# A nanobody against bacterial methylated-DNA–protein-cysteine methyltransferase

Target methyltransferase: MQHMVDYLSPVGMIEITGTEDAICSIMFSEREEIEHRVQENTPSVVQDCYHQLIEYFNGARKVFTFPIWNAGTPFQKNVWSALTSISFGETATYKEIAVAIGNEKSIRAVGNANGKNKLNIVVPCHRIIGSNGKLTGYGGGLWRKEWLLQHENVLTNKENNKN

Starting nanobody, numbered sequentially: QWQLVESGGGLVQAGGSLRLSCTASGFTFSRAYMGWYRQTAGNEREWVALITKSGSAAYADSVKGRFTISRDNAKNTVYLQMNSLKPEDTAVYYCTASNIDSSGSGSGTYWGQGTPVTVSS

Computed backbone of the complex, before any changes:
């Protein structure tokens, strides 16, 4: 049985779906009205995800602790597992992920798997960038990817080039 | 060429109110998410509020219940009504526009020049 909670965030609507045991999806949406609110009978896992996302957007949280359920092919799961190694404020290239999963020739397939991630932010597909540093493809739109990377201090100039 | 022009900032005593305005041009205002950020000296910009195309609003916890964002699509203007102001609200306030049409922009967010707000104790 799945429960839904809507979070209207700094990057627009986020739809959270989960069971009593795990979060199944965290997806950006073009919906603009809250339809599913946290209630007393909302599973504690779903309430935890909702509150941890608020803490993330407030700048107080860098690591998530609620359980997730990541449904996909073995290849997709390998890619998503490798993504979780990228810490808050860090990035990786598609090639680096392909190497990490043991198939350096799979860059296009890694990109496709990255784009099919249903657990946005928690499985950090926004932290993957092109080898030239360009922001490429994002299921929620490049403006959301840029926002998330700015929020994580990846795109700040304060640390750069103090030579 | 687009513009976002903020106005309405100034000096106010704690407990007072200000209304910020931001007038937009050069893009389809009704298709944009509009928002406000603020920045104190030496700190990163802090998100304050978002208003969607249809008028749904979201707020940072630090301002909920005190600030109200609204929009007037006929005037291409977004507003921030700031009530019960505190010294910690002292900042430069920036108007933003995001989720703007599919012209292929990589940035995805437009920023105004900022309007300073000072709340004295």
């Amino acid at each position: 049985m799945q429960h839904m909670v809507d979070y209207l965030s700094p990057v627009g609507m986020i739809e959270i779906t989960g069971t009593e045991d795990a979060i199944c999806s965290i997806m950006f949406s073009e919906r603009e009205e809250i339809e599913h609110r946290v209630q007393e009978n909302t599973p504690s896992v779903v309430q935890d995800c909702y509150h941890q996302l608020i803490e993330y957007f407030n700048g107080a949280r860098k690591v998530f602790t609620f359980p997730i359920w990541n449904a996909g092919t073995p290849f997709q799961k390998n890619v998503w597992s490798a993504l979780t190694s990228i810490s808050f404020g860090e990035t990786a290239t598609y090639k680096e992920i392909a190497v990490a999963i043991g198939n350096e020739k799979s860059i296009r397939a890694v990109g496709n798997a990255n784009g099919k991630n249903k657990l946005n932010i928690v499985v950090p597909c926004h932290r993957i960038i092109g080898s030239n540093g360009k922001l490429t493809g994002y299921g929620g739109g490049l403006w959301r990817k840029e926002w998330l990377l700015q929020h994580e201090n990846v795109l700040t100039n304060k640390e750069n080039n103090k030579n | 060429q687009w513009q976002l022009v903020e106005s309405g900032g100034g000096l106010v005593q704690a407990g007072g109110s200000l209304r910020l305005s931001c007038t937009a041009s050069g893009f389809t205002f009704s298709r944009a998410y509009m928002g406000w950020y603020r920045q104190t000296a030496g700190n990163e910009r802090e998100w304050v509020a978002l208003i969607t195309k249809s008028g749904s609003a979201a707020y940072a916890d630090s301002v909920k219940g005190r600030f109200t964002i609204s929009r007037d699509n006929a005037k291409n203007t977004v507003y921030l009504q700031m009530n019960s102001l505190k010294p910690e609200d002292t900042a430069v306030y920036y108007c933003t526009a995001s989720n703007i049409d599919s012209s292929g922009s990589g940035s995805g967010t437009y920023w105004g020049q900022g309007t300073p707000v000072t709340v004295s104790s």

All structures and effects described here were predicted by computation, and none was measured experimentally.

## Trial 1: S56N

When S56N was introduced into CDR2 of the starting nanobody, predicted binding weakened. Asparagine kept serine's hydrogen bond to the backbone of target E32 and added packing there, while binder Y33 lost its hydrogen bond to that glutamate. These small shifts did not clearly explain the decline.

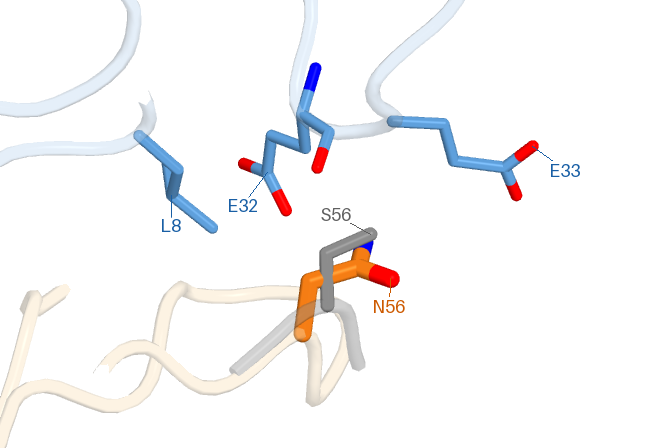
S56N beside target L8, E32 and E33, with the old side chain gray, the new one orange and target residues blue. Throughout, dashed lines are the polar contacts of just the one model drawn; the discussion ignores those that don't recur across predictions.

## Trial 2: S56E

The S56E change compromised predicted affinity. Glutamate lay against target E32 but gave up the hydrogen bond to its backbone and brought a negative charge near target E33. Repulsion probably outweighed the hydrogen bonds gained elsewhere by binder L4 and S107.

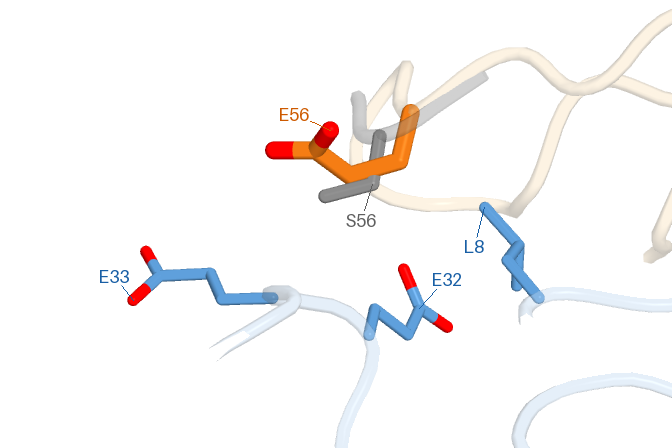
S56E beside target L8, E32 and E33.

## Trial 3: S54K

Consider S54K, in CDR2. Relative to the parent sequence, computed affinity was lowered. Serine had hydrogen-bonded to target E32 through both backbone and side chain, whereas lysine merely rested against it. Binder Y33 and K53 lost contacts with E32 and gained others with target E30. A complementary charge apparently could not replace well-placed hydrogen bonds.

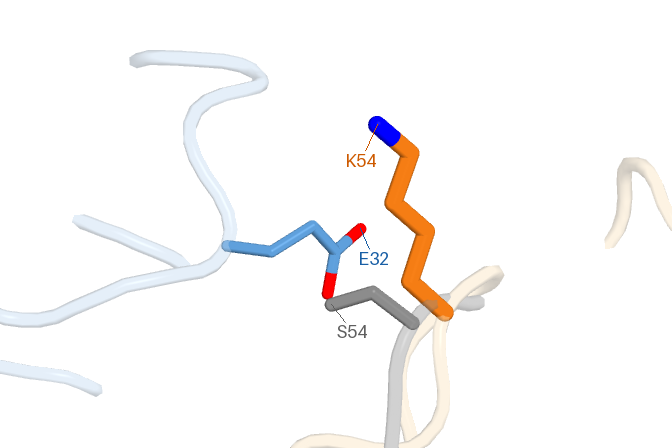
S54K beside target E32.

## Trial 4: L50Y and G106R

When L50Y in CDR2 and G106R in CDR3 were introduced together, predicted binding was greatly weakened, and the complex could not be modelled reliably. Binder L50 had only grazed target L8, S9, P10 and G12, and G106 had made no consistent contact. Tyrosine may have crowded that target segment, but the effects of the two changes could not be separated.

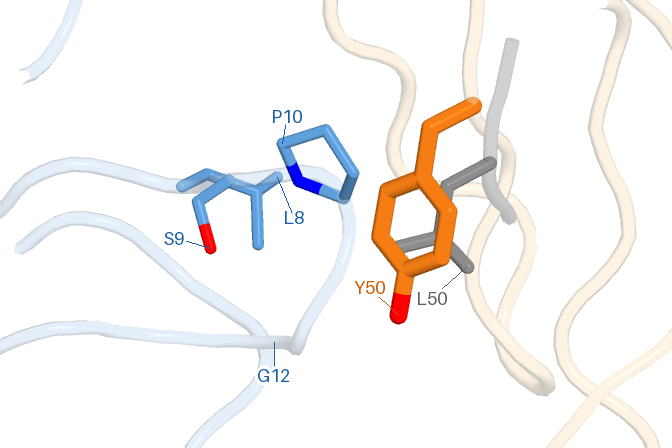
L50Y beside target L8, S9, P10 and G12.

## Trial 5: Y33I

The Y33I change in CDR1 severely compromised predicted affinity and left the binding mode uncertain. Tyrosine had lain against target G12, E32 and W143 and hydrogen-bonded to E32. Isoleucine, shorter and with neither ring nor hydroxyl, presumably could not span these residues.

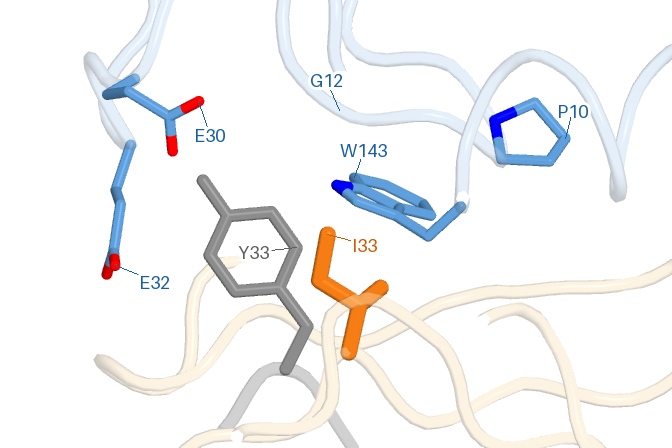
Y33I amid target P10, G12, E30, E32 and W143.

## Trial 6: T52I and K53R

Consider T52I and K53R, made together in CDR2. Computed affinity was raised, and this variant became the parent sequence. Isoleucine surrendered threonine's hydrogen bond to target E32 but kept the packing and extended it to target L8. Arginine retained lysine's contacts and added salt bridges to target E30 and E32, a role suited to its broad guanidinium group.

Elsewhere, binder W2 gained contact with target K162 and N163, binder Y33 disengaged from E32, and binder S54 shifted a hydrogen bond to that glutamate's backbone. Nonpolar contact and charge pairing may both have helped, but neither change was tried alone.

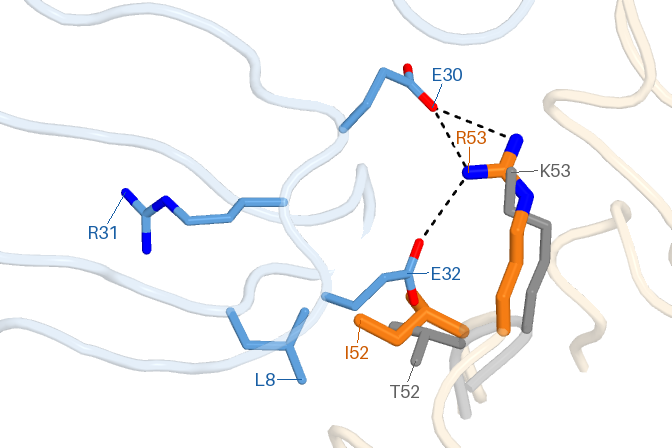
T52I and K53R beside target L8, E30, R31 and E32.

## Trial 7: L50W

When L50W was introduced into the new parent sequence, predicted binding fell sharply, with no dependable arrangement of the complex. Leucine had lightly brushed target S9, P10 and G12. As with the variant containing L50Y, the result suggested too little room for an aromatic ring.

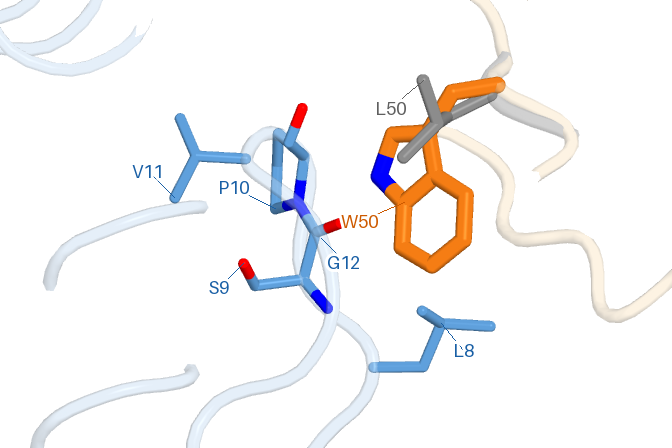
L50W, laid onto the parent's pose, beside target L8, S9, P10, V11 and G12.

## Trial 8: N99E

The N99E change in CDR3 greatly reduced predicted affinity, and the nanobody could not be placed with confidence. Asparagine had hydrogen-bonded to target E30 and W143 while resting against the tryptophan. A carboxylate cannot donate hydrogen bonds as an amide does, and it probably also repelled E30.

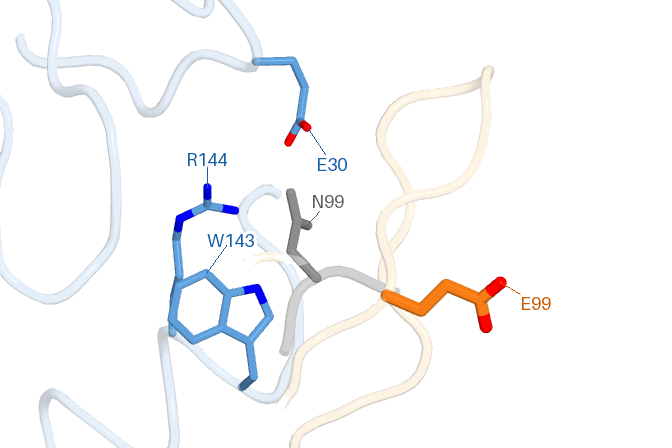
N99E, laid onto the parent's pose, near target E30, W143 and R144.

## Trial 9: S56I

Consider S56I. Computed affinity rose above that of the parent sequence, and the change was carried forward. Serine by now made only glancing contact with target L8, E32 and E33. Isoleucine settled against L8 and E33, and binder S54 regained its hydrogen bond to the E32 side chain. Nonpolar contact seemed to suit this position better than asparagine or glutamate had, although those were tried in an earlier parent.

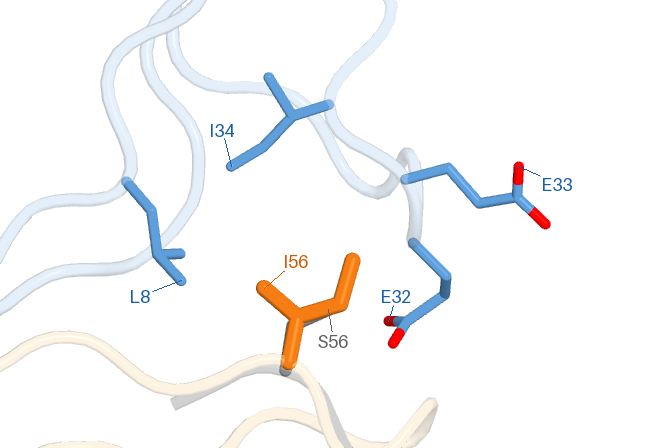
S56I beside target L8, E32, E33 and I34.

## Trial 10: S54H

When S54H was introduced, modelled binding was greatly weakened. Serine had held both the backbone and the side chain of target E32 in a web of hydrogen bonds. Histidine preserved only part of it, and binder R53 lost its backbone bond to E32 as well. Together with S54K, this suggested that the loop needed a small residue to approach the glutamate closely.

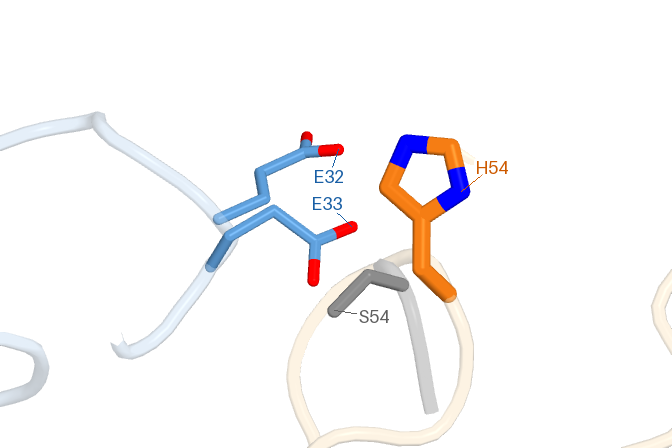
S54H beside target E32 and E33.

## Trial 11: T109M

The T109M change in CDR3 boosted predicted affinity and entered the parent sequence. Threonine had only skimmed target W143, E146 and N161, whereas methionine lay against W143. Its longer, flexible, sulfur-containing side chain probably fitted the indole surface better.

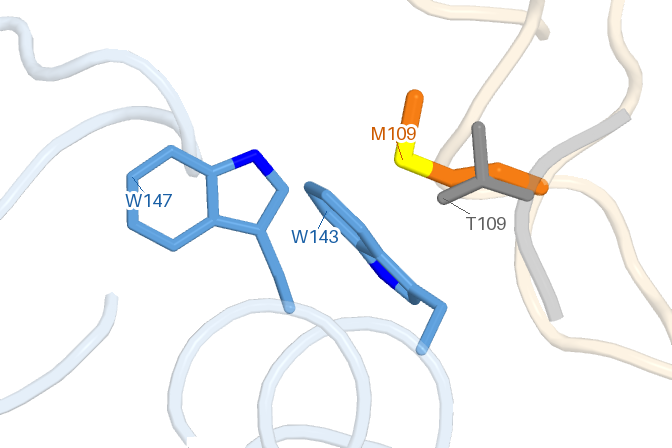
T109M beside target W143 and W147.

## Trial 12: Y33R

Consider Y33R. Computed affinity dropped far below that of the parent sequence, and no reliable complex emerged. Tyrosine had contacted target G12 and W143, with its hydrogen bond now directed to target E30. Despite the nearby glutamates, a positive charge appeared to be a poor substitute for the phenolic ring.

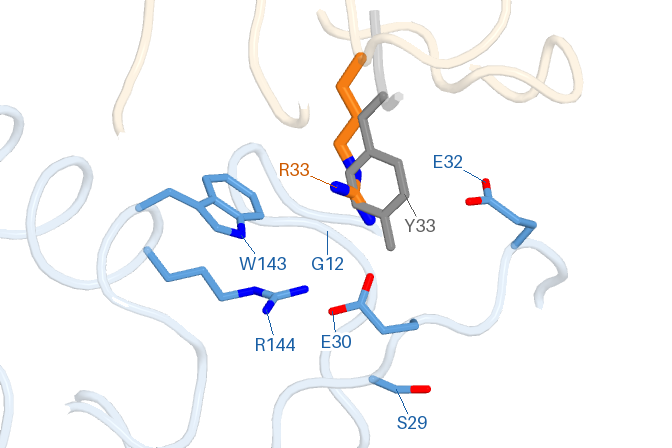
Y33R amid target G12, S29, E30, E32, W143 and R144.

## Trial 13: M109Y

When M109Y was introduced, predicted binding was essentially unchanged, and the parent sequence kept methionine. Tyrosine extended the contact from target W143 to E146 and W147 and hydrogen-bonded to W147. Binder W47, L50 and D61 also gained contacts, but framework Y37 lost its own hydrogen bond to W147. The gains and the loss may have offset each other.

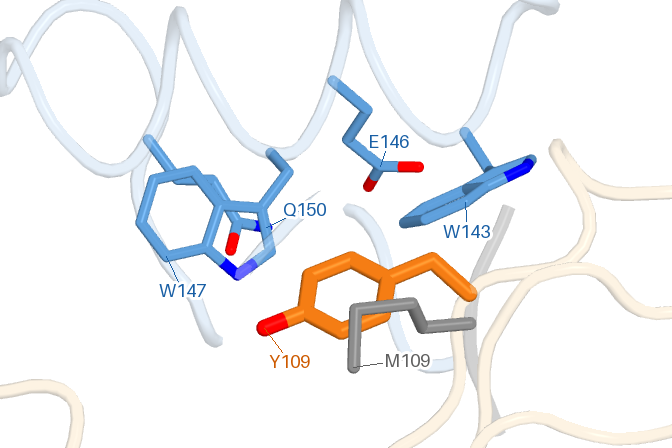
M109Y beside target W143, E146, W147 and Q150.

## Trial 14: Y33S

The Y33S change badly compromised predicted affinity, leaving the nanobody's placement unresolved. Serine retained a hydroxyl but was probably too short to reach target E30 or cover target G12 and W143 as tyrosine had. Aliphatic, basic and small polar replacements had thus all fared poorly.

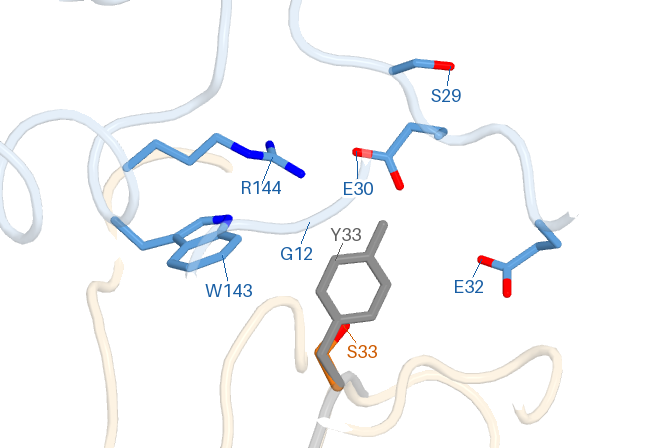
Y33S, laid onto the parent's pose, amid target G12, S29, E30, E32, W143 and R144.

## Trial 15: N99T

Consider N99T. Relative to the parent sequence, computed affinity was greatly lowered. Asparagine's side-chain bonds to target E30 and W143, and its packing against the latter, gave way to a backbone hydrogen bond to W143. New contact between binder I100 and W143 did not compensate. Like N99E, this pointed to a need for the amide.

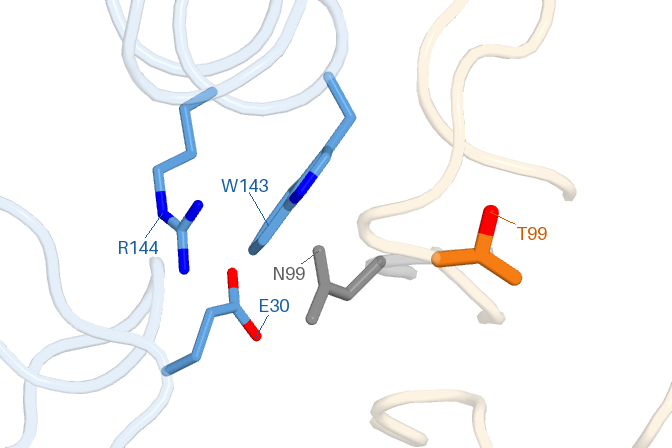
N99T near target E30, W143 and R144.

## Trial 16: A57F

When A57F was introduced into CDR2, predicted binding was much weaker, and the model gave no trustworthy complex. Alanine had made only marginal contact with target L8, which did not explain so large a loss. The bulky ring may have displaced the loop.

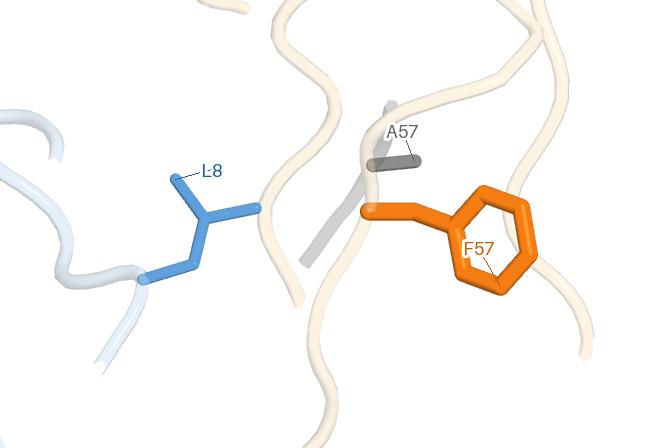
A57F beside target L8.

## The resulting design

The best design carried T52I, K53R, S56I and T109M. It had a confidently modelled interface and was predicted to bind far better than the starting nanobody.

Final sequence: QWQLVESGGGLVQAGGSLRLSCTASGFTFSRAYMGWYRQTAGNEREWVALIIRSGIAAYADSVKGRFTISRDNAKNTVYLQMNSLKPEDTAVYYCTASNIDSSGSGSGMYWGQGTPVTVSS

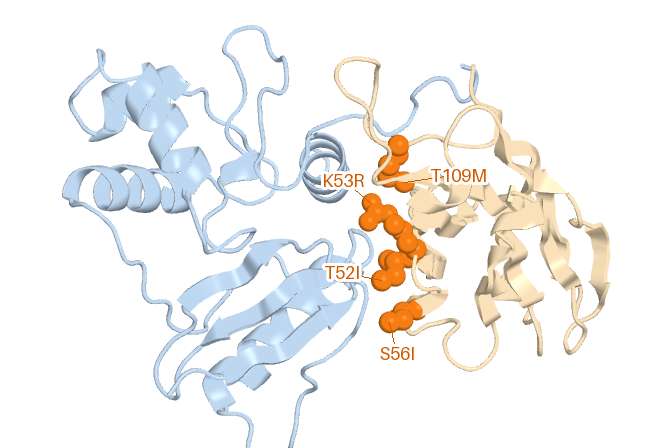
The final complex, with the target pale blue, the binder pale orange and the side chains changed by T52I, K53R, S56I and T109M as orange spheres.

## What the target wanted from a binder

At the target's acidic E30–E33 loop, the predictions favored arginine at binder position 53 for salt bridges and a small, hydrogen-bonding serine at 54. Nonpolar isoleucines at binder positions 52 and 56 covered target L8, although I52 and R53 were supported only as a pair. Around target W143, the models favored the binder's aromatic Y33 and amide-bearing N99, both also bonded to target E30, with methionine or tyrosine at 109. The binder's framework contributed too, including Y37 at target W147 and W47 at target P10, though neither was varied.

The predictions disfavored replacing binder Y33 or N99, placing acidic side chains at 56 or 99 near the target's glutamates, and adding bulk at 50, 54 or 57. A lightly contacting residue offered room for improvement at 56 and 109, but aromatic replacements at 50 and 57 showed that light contact alone was no guarantee.